Client: How does a nanobody grip a site where aromatic and aliphatic side chains lie among charged ones? It has to cover the greasy patches while accommodating their polar neighbours. The target is a DUF1643 domain-containing protein from Mycobacterium.

Target sequence: MPDQLAIDVGSGAGAHISTCGTYRYRLWRQWDTTKPLLGWVMLNPATADAQTDDPTIRRCKGFARNWGYGGIVVRNLFALRSTAPAALDDHPAPIGPDNDTELMLCHEQPVTVMAWGAFAPRKRAQAVARLLWDNYTAHPDTGRLAVLGWTASRMPRHPLYVPAATEPEYCDQTELFDGG

Starting nanobody: QVQLQESGGGTVQPGGSLKLSCSAAPERGLLVVAMGWFRQAPGQEREFVAGINAVRGTTYYADSVKGRFTISRDNAMNAVYLQMNSVKAEDTAVYYCAASLLPDNLRRESSYLYWGQGTQVTVSS

Backbone model:
């Protein structure tokens, strides 16, 4: 059934939250409608909602502005809303039933930055990296995947753990999948 | 896709000047945020010449061309130019225009996703 939407064209802010409130599938902020939005994929939603930013969302907005983009779209490995990492392990369905469908829309943005951090479960991270890569490959004129850098465990760095002046880098298939 | 078209190549005498142009035609929904020039002489690897952050206007130059070459842009036309002054024999090369959707390290080839076919510059007396 339809998710609850809060779209404010004047402010350019919103989110797709499940009707039960458990899951946030998408968050967006748009400040310049003449420019495309920059995509982000992080671990899971914390406190940000349709109108309220948290420190992570503020940092993502800063990067997008510095790179010339007109807004952001945020998706996650897990749609479960929580500030506590242990909740992802304890919840019976932390991904959310519509989350992979949402992730398959990443090609709507010309660049998607993977930024879920060192603590992401490796199997889920690998599955989503494959899903995002295949989605862009199936839509070859739409764009590319990028990261802010890689952790020592070869996970995409989280926006709060890099300097604000950090330059992004494109991903290639070897970096994503051949890390044996 | 971003289509890139170079023009302005040709033969120039040492000490002379030449201006290269490159136009970018991004498909709808893409944003070109950086553009650059690279060159390749016969028997050599392709090397960085100049780059520009199209959003901020910040410019970068290889040491071998600093003070002689100037990169500039035309925001309205998605175009970038390379003004080549005081040219030397070692500037003889095929010059390539390149473009990126991100302001990655503008000196690296891997920071650019889209490339032109190149235009020949020959410096001869």
């Amino acid at each position: 059934m339809p998710d609850q939407l809060a779209i404010d064209v004047g402010s350019g802010a919103g989110a797709h939250i499940s009707t039960c409130g458990t899951y946030r599938y998408r968050l967006w902020r748009q400040w310049d409608t003449t420019k495309p939005l920059l995509g982000w994929v992080m671990l899971n939603p914390a406190t940000a909602d349709a109108q309220t930013d948290d420190p992570t969302i503020r940092r993502c907005k800063g990067f997008a502005r510095n790179w010339g983009y007109g807004g952001i779209v945020v998706r996650n490995l897990f749609a479960l809303r929580s500030t506590a990492p242990a909740a992802l392990d304890d919840h019976p369905a932390p991904i959310g039933p519509d989350n992979d469908t949402e992730l398959m829309l990443c090609h709507e943005q010309p660049v998607t930055v993977m930024a879920w951090g060192a603590f992401a479960p490796r199997k889920r991270a690998q599955a989503v990296a494959r899903l995002l890569w295949d989605n862009y490959t199936a839509h070859p004129d739409t764009g590319r995947l990028a990261v802010l850098g890689w952790t020592a465990s070869r996970m995409p760095r989280h926006p709060l753990y890099v300097p604000a002046a950090t330059e992004p880098e494109y991903c290639d298939q070897t970096e994503l999948f051949d890390g044996g | 896709q971003v289509q890139l078209q170079e023009s302005g190549g040709g033969t120039v005498q040492p000490g002379g000047s030449l201006k290269l142009s490159c136009s970018a035609a991004p498909e709808r929904g893409l944003l070109v945020v950086a553009m650059g020039w690279f060159r390749q002489a016969p028997g050599q690897e392709r090397e960085f010449v100049a780059g520009i952050n199209a959003v901020r206007g910040t410019t970068y130059y290889a040491d071998s061309v600093k003070g002689r070459f100037t990169i500039s842009r035309d925001n309205a036309m998605n175009a970038v130019y390379l003004q080549m002054n005081s040219v030397k024999a070692e500037d003889t090369a095929v010059y390539y225009c390149a473009a990126s959707l991100l302001p990655d390290n503008l000196r690296r080839e891997s920071s650019y996703l889209y490339w032109g076919q190149g235009t020949q510059v020959t410096v001869s007396s």

Consultant: The structures here are computed, and each edit's effect is inferred from a prediction of the interface, with nothing measured. Numbering runs sequentially along each chain, without an antibody scheme. Each mutant is made from, and compared with, the best design so far, which we call the template.

Client: The binder's Pro103, in CDR3, rests against the target's Trp67. What does Pro103Ala do?

Consultant: The predicted effect is strongly negative. The mutant has no reliable modelled placement, so its contacts are unknown. Proline's ring probably both covers the tryptophan and holds the loop in shape.

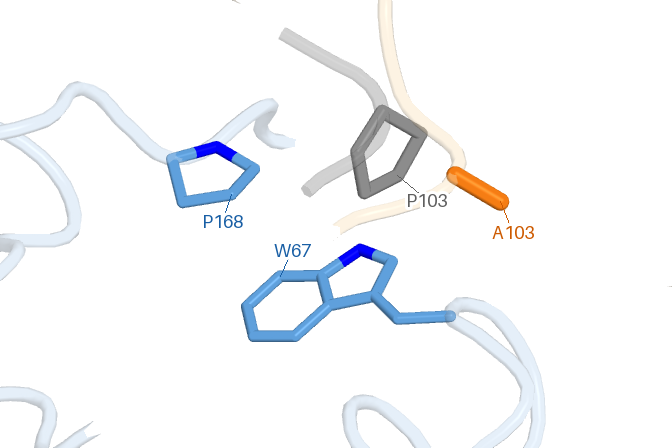
Pro103Ala, with the old side chain gray, the new one orange, and the target's Trp67 and Pro168 blue. Each close-up shows one of several predicted models, with close polar atoms joined by dashes; only those that persist from model to model count as bonds in the text.

Client: Next door, Asp104 sits near a like charge, the target's Glu167. How about Asp104Arg?

Consultant: It comes out far behind in the prediction, with no trustworthy pose. Reversing the charge looks attractive, but arginine may be too bulky for this part of the loop.

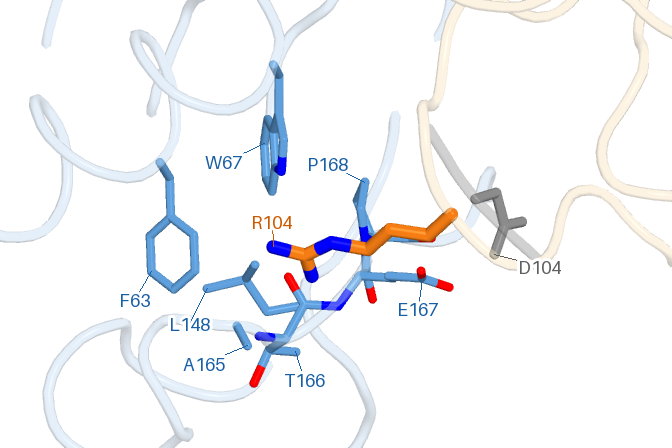
Asp104Arg, laid onto the template's pose, with target residues including Trp67, Glu167 and Pro168.

Client: Tyr114Leu changes a CDR3 residue that has no consistent contact with the target. What happens?

Consultant: The predicted effect is negative, and large. The binder can no longer be placed with confidence. Contacts don't explain this, though the tyrosine may support the loop's own fold.

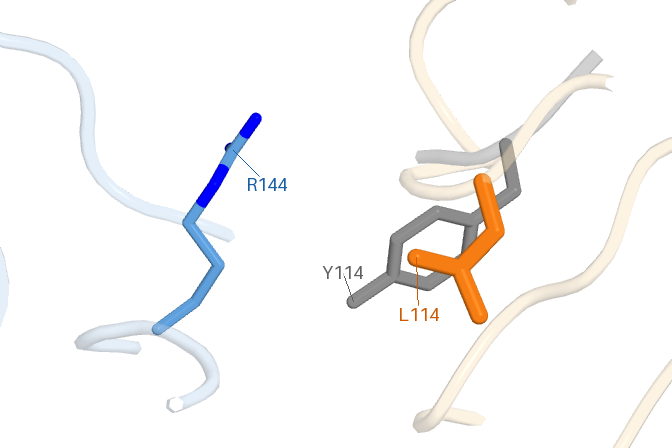
Tyr114Leu, shown with the target's Arg144.

Client: In CDR1, Leu31 lies against the target's Lys35, Pro36 and Tyr69. What about Leu31Glu?

Consultant: That mutant falls far behind in the prediction. Glutamate keeps only the packing with Pro36 and forms no salt bridge with Lys35. The patch seems to favor a hydrophobic partner despite the nearby positive charge.

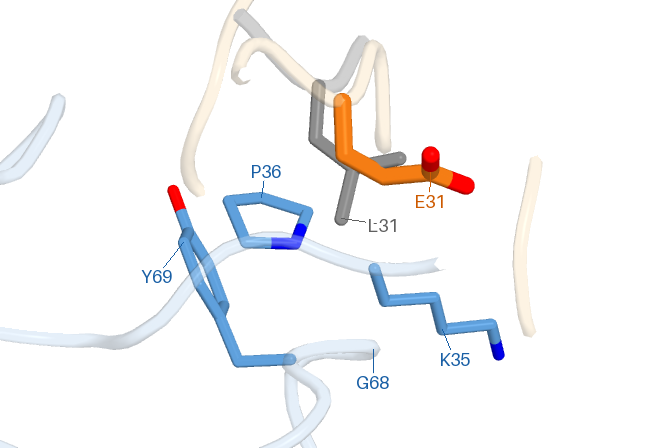
Leu31Glu beside the target's Lys35, Pro36, Gly68 and Tyr69.

Client: Ser111 in CDR3 just grazes the target's Tyr170. How does Ser111Val fare?

Consultant: Its predicted effect is strongly negative. Valine still only grazes Tyr170. Elsewhere, the binder's Gln1 gains contact with the target's Asp141, while the binder's Asn105 loses a backbone hydrogen bond to the target's Glu167. A branched, nonpolar residue may shift the loop.

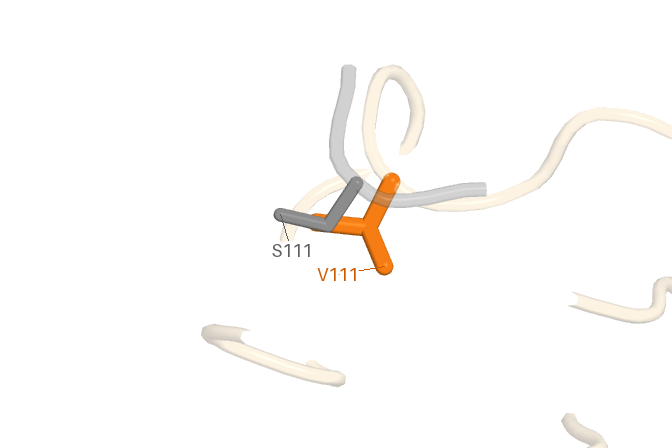
Ser111Val, with no target residue close enough to draw.

Client: And Gly29Ile? That CDR1 glycine lightly brushes the target's Pro36 and Pro110.

Consultant: It ends up far behind in the prediction. Isoleucine finds no steady contact, the binder's Leu30 comes off Pro110, and its Glu27 is no longer near the target's Asp141. Glycine may permit a loop shape that isoleucine cannot adopt.

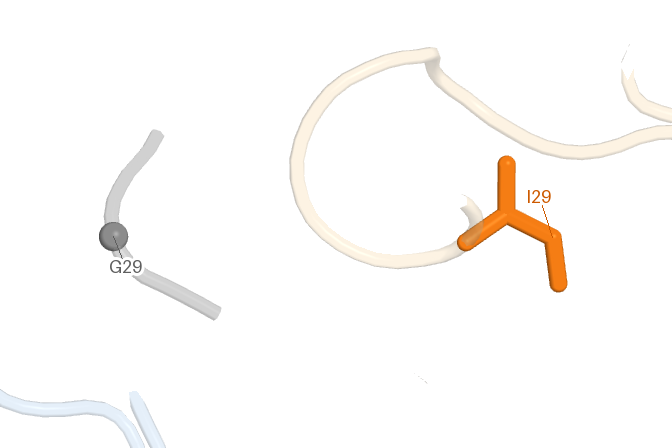
Gly29Ile, with the old binder laid onto the new pose and no target residue near enough to draw.

Client: Back to the binder's Asp104, near the target's Glu167. What does Asp104Gly give?

Consultant: A large positive predicted effect, and this mutant becomes the template. Glycine makes only glancing contact with the target's Glu167 and Pro168. The likely gain is relief of charge repulsion without arginine's bulk, perhaps helped by a freer backbone.

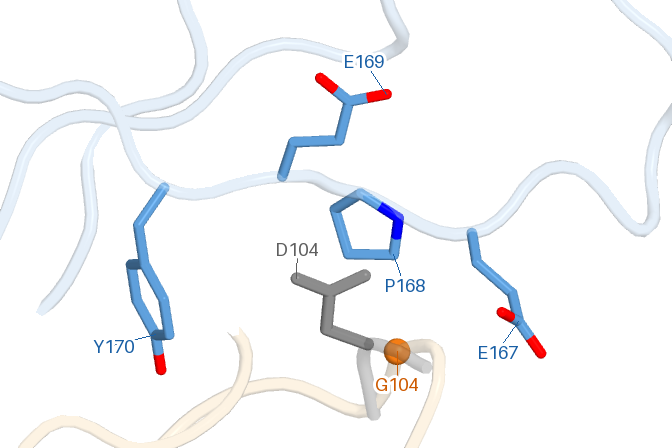
Asp104Gly beside the target's Glu167, Pro168, Glu169 and Tyr170.

Client: Thr59 in CDR2 has no lasting contact with the target. What of Thr59Ala?

Consultant: The prediction is essentially unchanged, so the template keeps threonine. Alanine doesn't engage the target either, which probably explains the indifference.

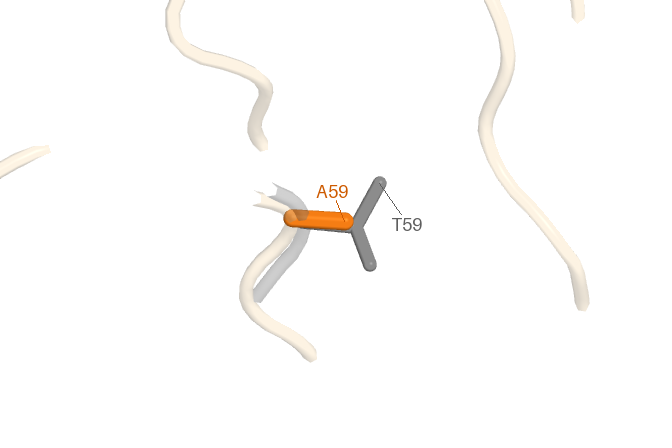
Thr59Ala, with no target residue within drawing range.

Client: Val33 in CDR1 skims the target's Trp67 and Tyr69. How does Val33Ala compare?

Consultant: It comes out ahead in the prediction and joins Gly104 in the template. Alanine skims only Trp67, and the binder's Val55 now settles against that tryptophan. The binder also gives up contacts: Leu31 with the target's Lys35, Pro103 with its Pro168, and Asn105's backbone hydrogen bond to its Glu167. A smaller side chain may let CDR2 sit closer, outweighing those losses.

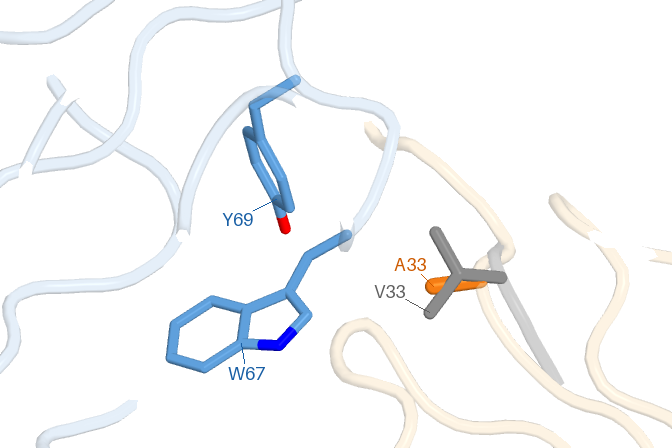
Val33Ala next to the target's Trp67 and Tyr69.

Client: Leu113 in CDR3 leans on the target's Arg144 and Tyr170. What follows from Leu113Gln?

Consultant: The predicted effect is sharply negative. Glutamine touches both residues and adds a hydrogen bond to Tyr170, but the binder's Val55 leaves the target's Trp67. The new bond probably fails to repay the cost of taking an amide out of water.

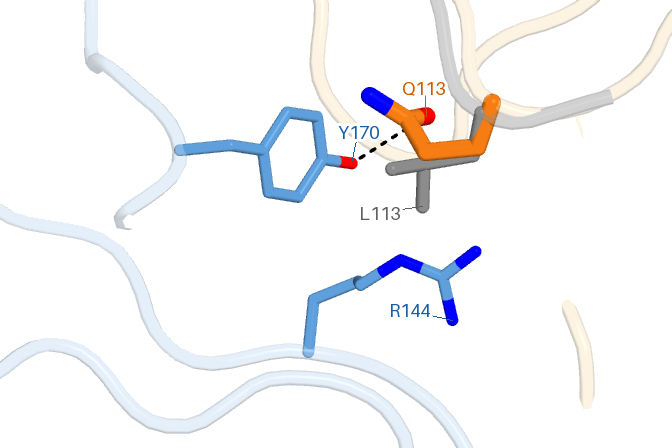
Leu113Gln with the target's Arg144 and Tyr170.

Client: Ser100, also in CDR3, hydrogen-bonds to the target's Tyr170. What about Ser100Asn?

Consultant: The prediction puts it far behind. Asparagine also bonds to Tyr170 and presses against it, while the binder's Val55 loses the target's Trp67. The larger side chain may push the binder out of its close fit.

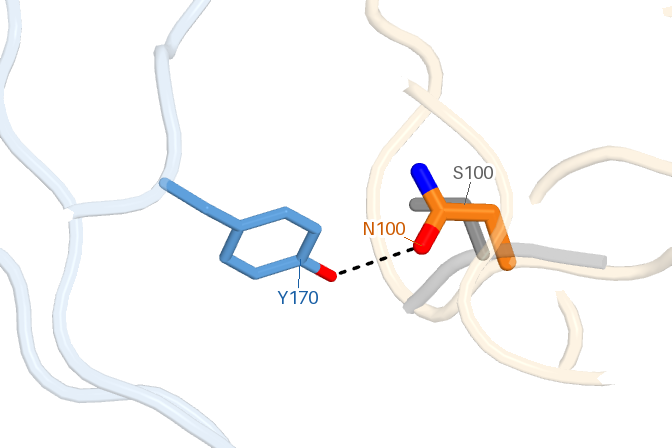
Ser100Asn beside the target's Tyr170.

Client: The binder's Leu101 makes backbone hydrogen bonds with the target's Tyr69 and Tyr170 and nestles against its Val111. How does Leu101Pro do?

Consultant: Here the predicted effect is strongly negative. Proline keeps the Tyr69 bond and touches Val111 and Tyr170, but the bond to Tyr170 disappears, plausibly because proline has no backbone NH to donate. The binder's Leu30 and Val55 also lose their contacts with the target's Pro110 and Trp67, respectively.

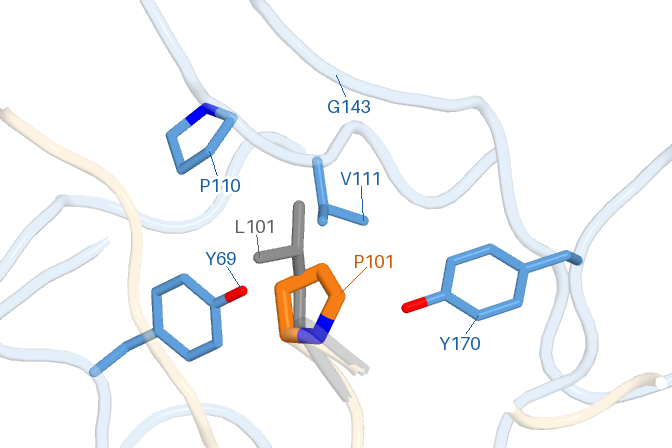
Leu101Pro among the target's Tyr69, Pro110, Val111, Gly143 and Tyr170.

Client: The template's Gly104 hardly reaches the target's Glu167 and Pro168. What does Gly104Arg do?

Consultant: It lands far behind in the prediction. Arginine hydrogen-bonds to the backbone of Pro168 and lies against the target's Pro168 and Glu169, and the binder's Asn105 regains its bond to Glu167. These added contacts don't explain the result. Taken with the other edits here, it suggests that small size or flexibility matters more than opposite charge.

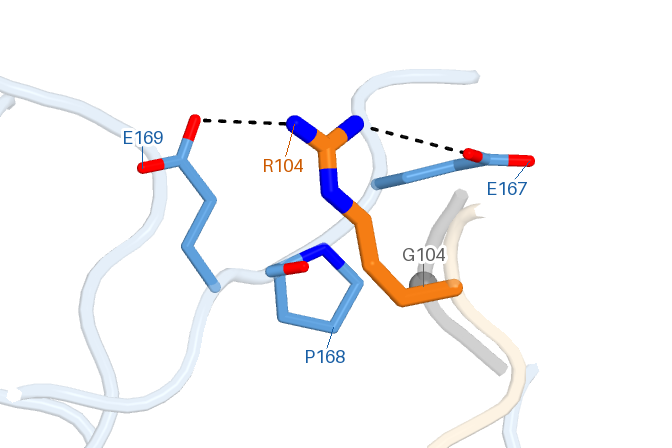
Gly104Arg with the target's Glu167, Pro168 and Glu169.

Client: Ala54 in CDR2 makes no regular contact with the target. And Ala54Leu?

Consultant: It comes out about level in the prediction, and the template stays as it is. Leucine finds no partner on the target either, so there seems to be room here but little to gain.

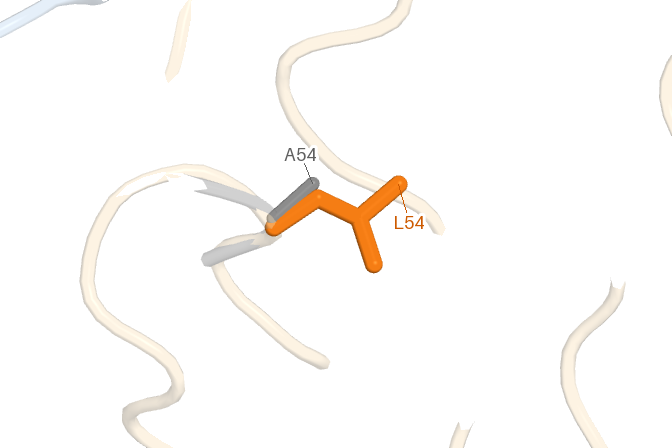
Ala54Leu, with no target residue near enough to show.

Client: What if the binder's Ser100, with its hydrogen bond to the target's Tyr170, takes the edit Ser100Tyr?

Consultant: The predicted effect is heavily negative, and no dependable pose emerges. Tyrosine has a hydroxyl too, but on a much larger frame. Together with asparagine, this points to tight space around the serine.

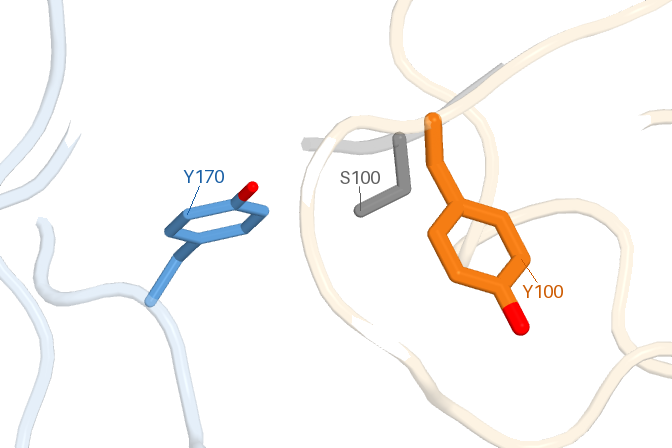
Ser100Tyr, shown with the target's Tyr170.

Client: The template's Ala33 only brushes the target's Trp67. How does Ala33Ile turn out?

Consultant: Far behind in the prediction. Isoleucine packs against the target's Gly68 and Tyr69, while the binder's Leu31 loses both. The binder's Pro103 regains the target's Pro168, but its Val55 comes off Trp67. With alanine ahead of valine as well, bulk here appears to displace more useful contacts.

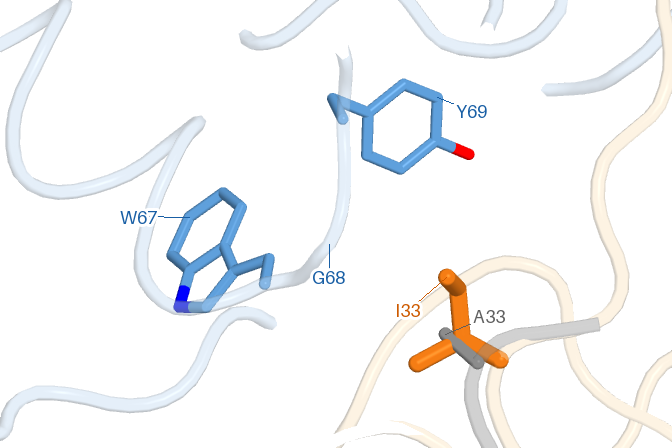
Ala33Ile beside the target's Trp67, Gly68 and Tyr69.

Client: Which design is best overall?

Consultant: The one carrying Val33Ala and Asp104Gly. It comes out far ahead of the start in the prediction, and its modelled interface is confident.

Final nanobody: QVQLQESGGGTVQPGGSLKLSCSAAPERGLLVAAMGWFRQAPGQEREFVAGINAVRGTTYYADSVKGRFTISRDNAMNAVYLQMNSVKAEDTAVYYCAASLLPGNLRRESSYLYWGQGTQVTVSS

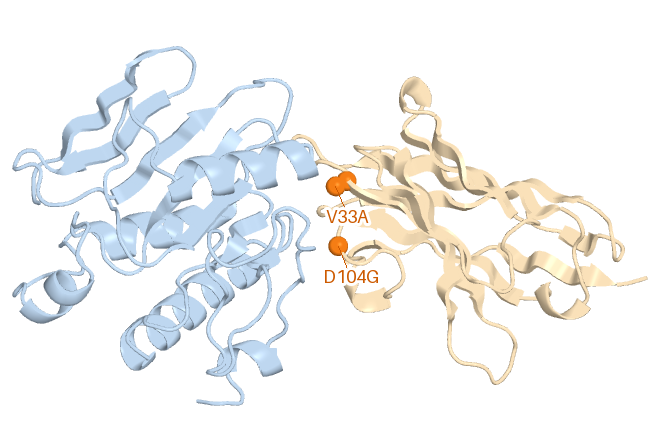
The whole final complex, with the target pale blue, the binder pale orange, and the side chains that differ from the start as orange spheres.

Client: So what does this target want from a binder?

Consultant: The predictions favor an interface built around CDR3. The binder's Ser100 offers a small hydrogen-bonding side chain to the target's Tyr170. Its Leu101 and Leu102 make backbone bonds to that tyrosine and between them cover the target's Trp67, Val111 and Pro168. The binder's Pro103 sets a ring against Trp67, and its Leu113 gives the target's Arg144 and Tyr170 a nonpolar partner.

Around that core, the binder's Leu30 meets the target's Pro110, its Leu31 supplies hydrophobic cover for Pro36, Gly68 and Tyr69, and its Val55 rests on Trp67 and Gly68. The binder's Arg56 hydrogen-bonds to the target's Asn66. Of these flanking residues, only Leu31 is tested by an edit.

The predictions also favor small residues, alanine at binder position 33 and glycine at 104, and keeping Gly29, Ser111 and Tyr114 although they have little or no contact with the target. They disfavor extra bulk at 33 or 100, either charge tried at 104, polar replacements for Leu31 or Leu113, and proline at 101. An added contact is no guarantee of stronger predicted binding, so judge each edit by what happens across the whole interface.